Designing a nanobody against an HTH LytTR-type domain-containing protein

The target is an HTH LytTR-type domain-containing protein from Allomuricauda.

Target sequence: MTANNNIIVIPEGNRRHFFKSNEIDWIQADKYYVNVYSKKGRTLLRITLKKLMEILPSNFIRTNRSTLVNVNSIRMITKNKVNSTITLNNDMEISISNNYCKDLEELLFV

Starting nanobody, numbered sequentially along the chain: QVQLQESGGGLVQPGGSLRLSCAASGDLGLILQMGWYRQAPGHQRELVAVKNVRGDTDYTESVKGRFTISRDNARKMVYLQMNSLKPEDTAVYYCNARILQRNGLTYYAYDYWGQGTQVTVSS

Computed backbone of the complex, before any changes:
Amino acid sequence: MTANNNIIVIPEGNRRHFFKSNEIDWIQADKYYVNVYSKKGRTLLRITLKKLMEILPSNFIRTNRSTLVNVNSIRMITKNKVNSTITLNNDMEISISNNYCKDLEELLFV
Amino acid sequence: QVQLQESGGGLVQPGGSLRLSCAASGDLGLILQMGWYRQAPGHQRELVAVKNVRGDTDYTESVKGRFTISRDNARKMVYLQMNSLKPEDTAVYYCNARILQRNGLTYYAYDYWGQGTQVTVSS
Repeated sequence: MTANNNIIVIPEGNRRHFFKSNEIDWIQADKYYVNVYSKKGRTLLRITLKKLMEILPSNFIRTNRSTLVNVNSIRMITKNKVNSTITLNNDMEISISNNYCKDLEELLFV
Repeated sequence: QVQLQESGGGLVQPGGSLRLSCAASGDLGLILQMGWYRQAPGHQRELVAVKNVRGDTDYTESVKGRFTISRDNARKMVYLQMNSLKPEDTAVYYCNARILQRNGLTYYAYDYWGQGTQVTVSS
């Protein structure tokens, strides 16, 4: 599939980090840092999730308070009693909270 | 399965307008995003415009301010209004959708593409 390959520039102090849009699979905030999981591996950046959401293109969606996921990296979503699970194309599994799962379902048509 | 059918392409003079339509049919499930891509001869397919499940949109820089993507959920349609067309907009335009389809408790992601519609802007 042809993917969105726009360049994302993420600032970190005096540095800039360059990613192709579909190179990033998911992002997880941890206190004052975020982990950017991409084809390059894990990149730890000192930036807020809020600032990242202002920079990232629309193919990134928030799946809980601390997590963003590239919809182009989603292979499947499995619903569970407590939390649902997103499985990515690389088989990584990410929990999605009930609140965000309900929001996603409300935005979809049948 | 899912079928995407484009329409609205054609020949137009520079400065003109066209409206592309994409009708989605079949087992649509949950649409995560829909959009338009284009491919000119000798070039790779590139993103033109996309709209995600939350209504956020992105456009490639060269079409910002001239093209508008919109969606009619009731009719299962996505549109691309193209104004102020330029010769460099000449390409085959493809509709694309990334869809979650339900099987039991699991939704599986699939990408679907239309067959394309030719847009030609002659100088």

Every structure and binding effect described here is a computational prediction, not a measurement.

1. What does D56S do in the nanobody's CDR2, where the aspartate only grazes target S58? Predicted binding is unchanged. The serine packs against S58, while framework residue L47 loses contact with target N4. The negative charge seems dispensable here, and the starting design remains the current lead.

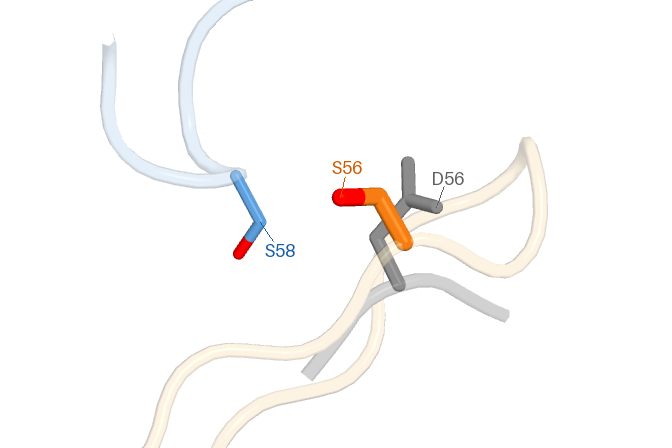
D56S beside target S58, with the old side chain in gray, the new one in orange and target residues in blue. Each close-up shows one of several predicted models, with close polar atoms joined by dashes; the description keeps to bonds found in a majority of the models.

2. T106 in CDR3 packs against target M76 and hydrogen-bonds to target T78, so how does T106N fare? It leaves predicted binding unchanged and is not kept. Asparagine preserves both interactions and also packs against T78, suggesting that either small polar side chain can serve.

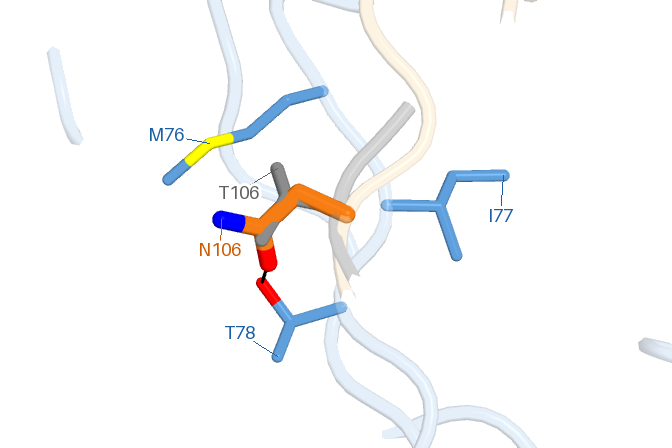
T106N with target M76, I77 and T78.

3. What happens with G29V+D111R, when G29 in CDR1 has no stable target contact and D111 in CDR3 rests against target M1? Predicted binding is greatly reduced. V29 just brushes target L108, and R111 finds no lasting partner. In CDR2, N52 and D58 lose their hydrogen bonds to the backbone of target S58, and D58 leaves target P57. Lost glycine flexibility or the reversed charge could be responsible.

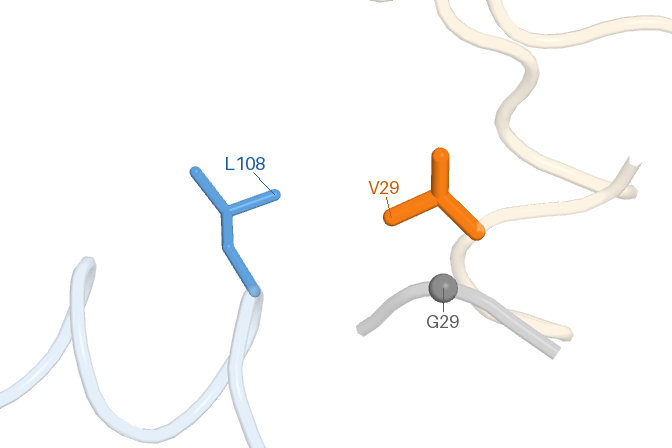
G29V near target L108.

4. In CDR3, Y107 packs against target K79 and forms a backbone hydrogen bond with target I77, while A109 both touches target R75 and pairs with its backbone. What follows from Y107L+A109E? Predicted binding is sharply reduced, and the nanobody cannot be placed reliably on the target. Losing the ring or putting a larger, charged group at 109 may disrupt this strand-like pairing.

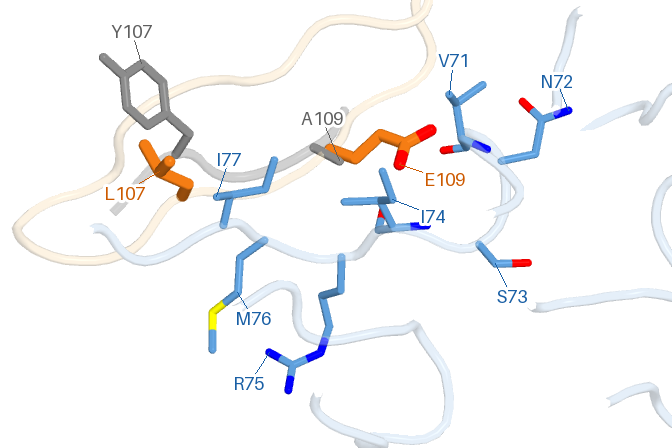
Y107L+A109E overlaid on the earlier design's pose, with target V71 through I77.

5. How does L30A+I31W work out in CDR1, where L30 lies against target L108 and I31 has no consistent contact? Predicted binding is improved, and this design becomes the current lead. A30 packs against both target L107 and L108, and W31 lightly touches L107, although framework L47 and W113 lose their contacts with target N4 and M1. The smaller alanine may let the loop settle against the hydrophobic helix, but neither substitution can be credited alone.

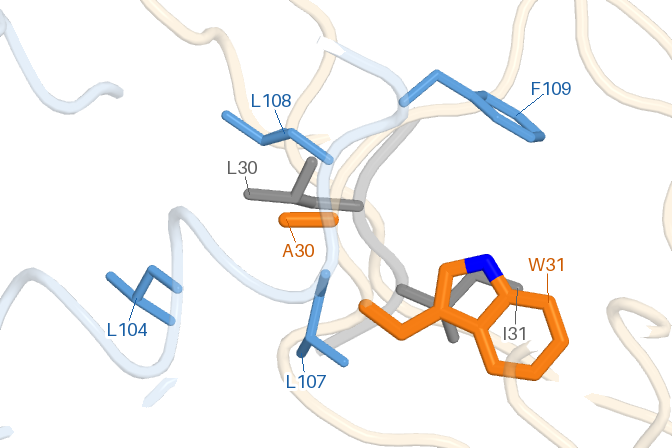
L30A+I31W with target L104, L107, L108 and F109.

6. L105 in CDR3 meets target K79 through a hydrogen bond between their backbones. Does L105F make a difference? Predicted binding is essentially unchanged, so the leucine stays. Phenylalanine keeps the bond, and the nanobody's L47 regains target N4. A main-chain interaction can plausibly accommodate either hydrophobic side chain.

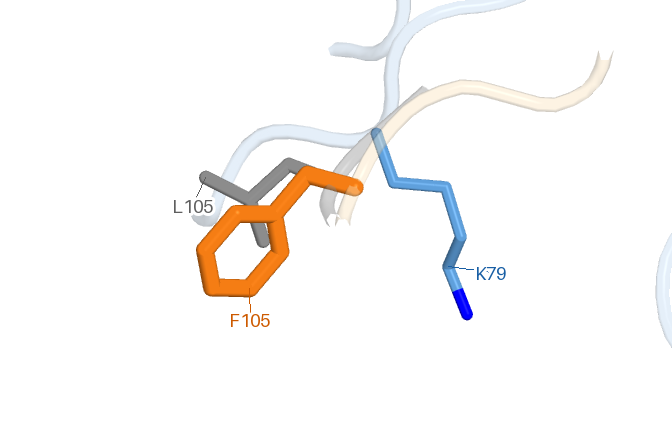
L105F beside target K79.

7. What comes of L32Y, at a CDR1 leucine that packs against target V71 and I74? Predicted binding is greatly reduced, with no dependable model of the complex. Leucine suits these two aliphatic partners, and a longer, rigid ring tipped with a hydroxyl probably does not fit between them.

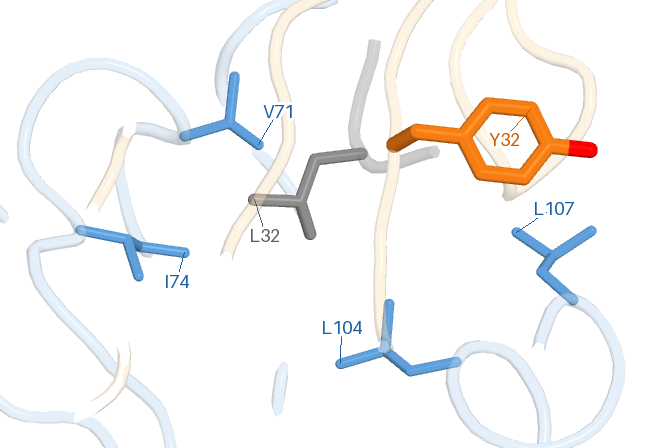
L32Y overlaid on the earlier design's pose, with target V71, I74, L104 and L107.

8. R54 in CDR2 hydrogen-bonds to the backbone of target R62 and forms a salt bridge with target D103. Where does R54N leave the design? Predicted binding is unchanged, and the current lead keeps its arginine. Asparagine gives up the salt bridge but retains the bond to R62 and packs against target I61. Either the charge pair contributes little or the new packing makes up for it.

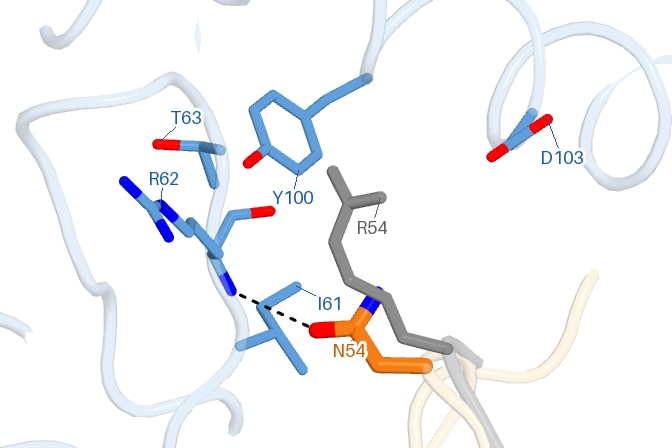
R54N with target I61, R62, T63, Y100 and D103.

9. And T57I, at a CDR2 threonine that only skims target S58? Here predicted binding is improved, and the substitution joins the current lead. Isoleucine touches S58 just as lightly, so the contacts do not explain the gain. An effect on the loop's own shape is one possibility.

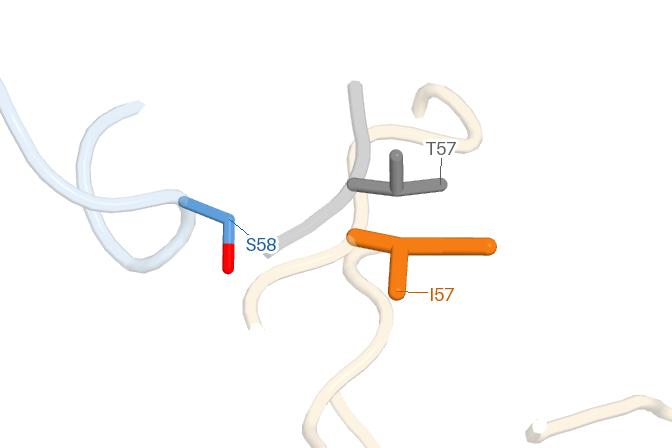
T57I near target S58.

10. In the current lead, Y107 pairs with the backbone of target I77 and packs against target F109. What is the effect of Y107T? Predicted binding is greatly reduced, and no reliable binding arrangement emerges. Threonine offers the same backbone groups and a hydroxyl, so the large ring is probably what is missed. The loss of that ring may also have been enough to account for trial 4.

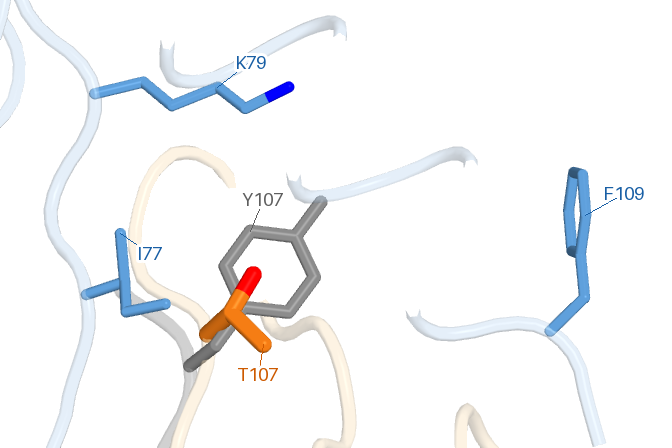
Y107T with target I77, K79 and F109.

11. Next along CDR3, Y108 rests on target M76, and A109 packs against target I74 while pairing with the backbone of target R75. How does the design respond to Y108D+A109Y? Predicted binding is heavily reduced, and the nanobody's position becomes uncertain. Aspartate is a poor partner for a methionine, and tyrosine may crowd the space alanine occupied. Either could unseat the strand.

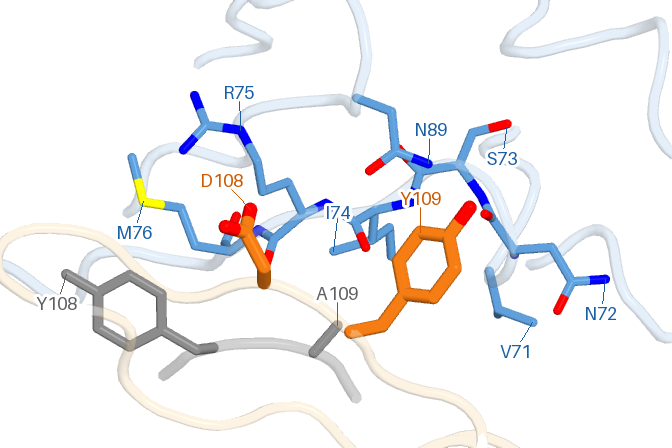
Y108D+A109Y overlaid on the earlier design's pose, with target V71 through M76 and N89.

12. What does D56S do now that the nanobody carries A30, W31 and I57, and D56 packs against target S58? This time predicted binding is improved, making this the current lead. The serine only grazes S58, so no added contact accounts for the result. The contrast with trial 1 suggests that a substitution's value depends on its surroundings, perhaps here the neighboring I57.

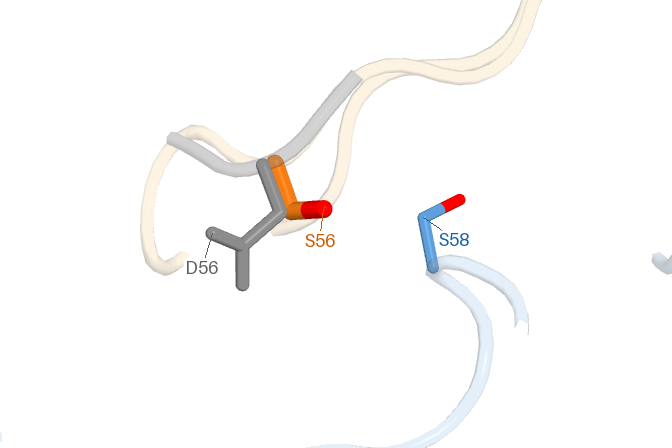
D56S beside target S58.

13. Y107 still pairs with the backbone of target I77 and lies against target F109, so what about Y107F, which removes only the hydroxyl? Predicted binding is reduced. The backbone bond survives, but the ring packs against target L108 instead of F109. Elsewhere, the nanobody's A109 gains packing on target R75, and its R54 loses target L104. An aromatic ring seems sufficient to keep the nanobody docked, while the hydroxyl may help orient that ring.

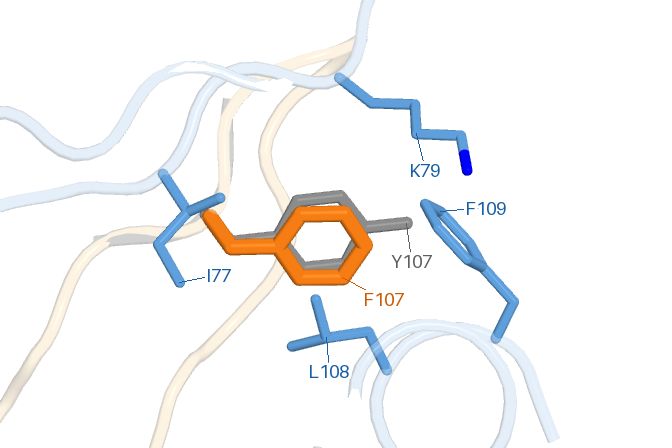
Y107F with target I77, K79, L108 and F109.

14. What results from Q33R in CDR1, where the glutamine packs against target N59 and V71? Predicted binding is greatly reduced. Arginine instead packs against and hydrogen-bonds to target N72, and the nanobody shifts. Its N52 and V53 lose target I61, and N52 loses its bond to the backbone of target S58. Both N52 and S56 form new hydrogen bonds to S58, and N52 gains target N59. The longer, charged side chain appears to buy these contacts at the cost of the overall fit.

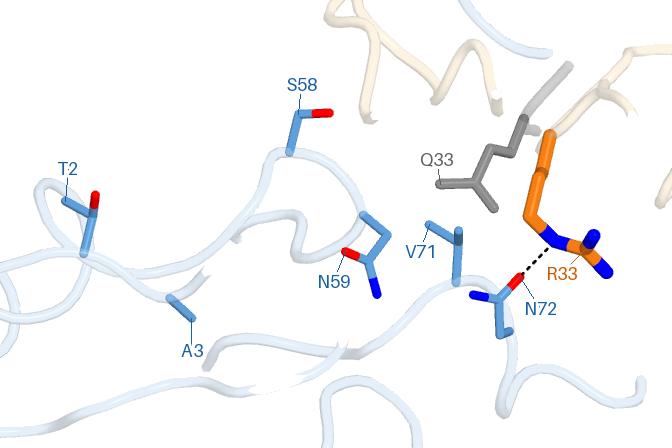
Q33R with target T2, A3, S58, N59, V71 and N72.

15. R98 in CDR3 hydrogen-bonds to the backbones of target V71 and I74 and packs against target N72, while Y107 holds target I77 and F109. How does R98Y+Y107W compare? Predicted binding is sharply reduced. Y98 packs against V71 and N72 and bonds to the backbones of N72 and I74. W107 keeps the I77 bond but, like phenylalanine, trades F109 for target L108. The nanobody's R54 moves from target L104 to I61, its N52 and V53 lose I61, and its A109 gains packing on target R75. Arginine may suit the backbone carbonyls better, though the tryptophan could also be the cause.

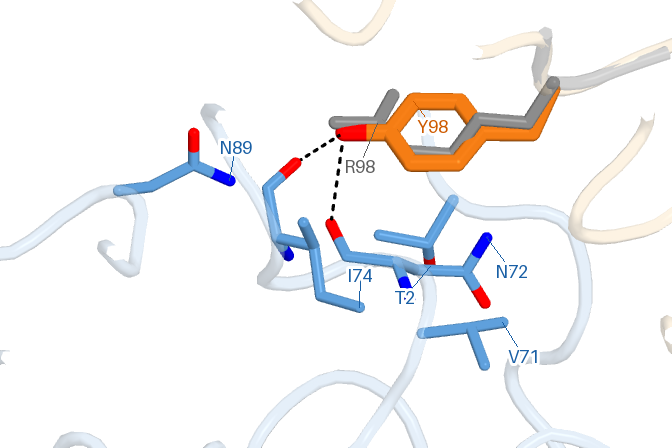
R98Y with target T2, V71, N72, I74 and N89.

16. What is the outcome of R54Q+L100E, given that R54 engages target R62, D103 and L104, and L100 in CDR3 packs against target I77 and L108? Predicted binding is greatly reduced, and the complex cannot be modelled with confidence. Since asparagine was tolerated at 54, suspicion falls more on the glutamate, which brings a charge to a hydrophobic patch. Neither substitution is tested alone, however.

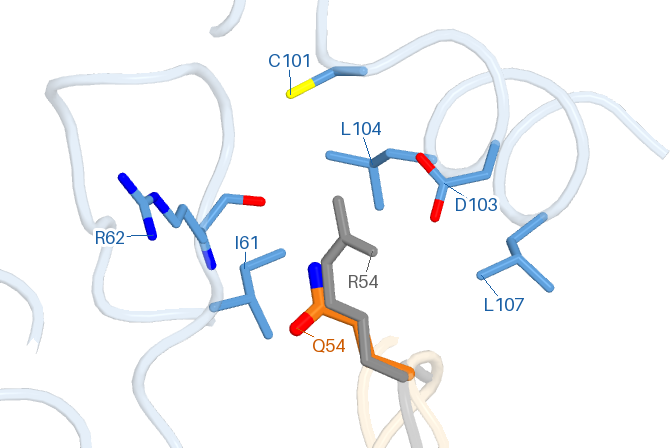
R54Q overlaid on the earlier design's pose, with target I61, R62, C101, D103, L104 and L107.

17. How does L105D fare, at the leucine whose backbone pairs with that of target K79? Predicted binding is reduced, and the current lead stands. The backbone bond persists and no salt bridge to the lysine appears, so the contacts leave the loss unexplained. With leucine and phenylalanine both tolerated, the loop may prefer a nonpolar residue here.

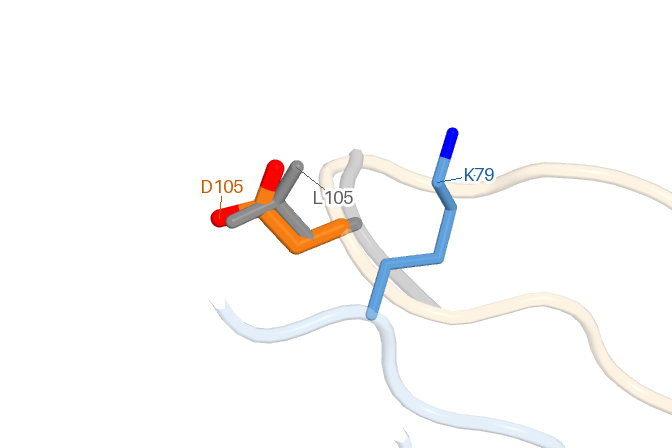
L105D beside target K79.

The best design overall comes from trial 12 and carries L30A+I31W+D56S+T57I. Its predicted binding is greatly improved over the start, and its interface is modelled with confidence.

Final nanobody: QVQLQESGGGLVQPGGSLRLSCAASGDLGAWLQMGWYRQAPGHQRELVAVKNVRGSIDYTESVKGRFTISRDNARKMVYLQMNSLKPEDTAVYYCNARILQRNGLTYYAYDYWGQGTQVTVSS

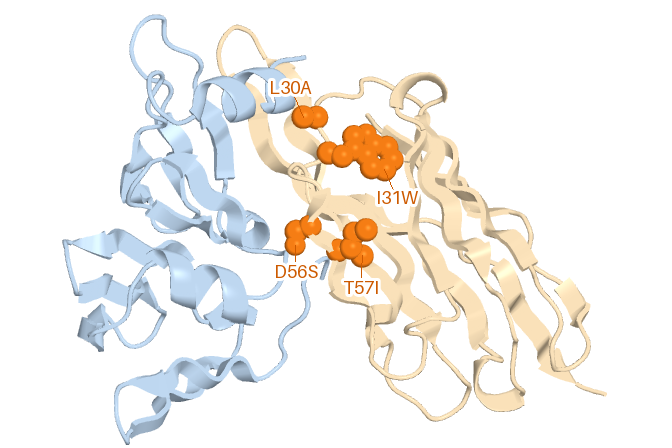
The final complex, with the target in pale blue, the nanobody in pale orange and side chains that differ from the start as orange spheres.

What does this target want from a binder? The predictions favor a CDR3 whose positions 105, 107 and 109 pair with the backbones of target K79, I77 and R75. Tyrosine is preferred at 107, against target F109, and a nonpolar residue at 105, while threonine or asparagine serves at 106. The nanobody's R98, Y108 and small A109 are best retained, although they were changed only in pairs.

The predictions also favor aliphatic side chains on the target's hydrophobic surface, with L32 against target V71 and L100 against target I77 and L108. Nearby, the A30 and W31 pair does well, and glutamine is preferred to arginine at 33. In CDR2, N52 and D58 hydrogen-bond to target S58, arginine or asparagine at 54 can bond to the backbone of target R62, and S56 with I57 is the favored combination.

The changes to avoid are tyrosine at 32, arginine at 33, replacing the tyrosine at 107 and aspartate at 105. Acidic residues at 100, 108 or 109 and the G29V+D111R pair are also suspect. All the predicted gains come from residues at the edge of the interface, with its central contacts left in place.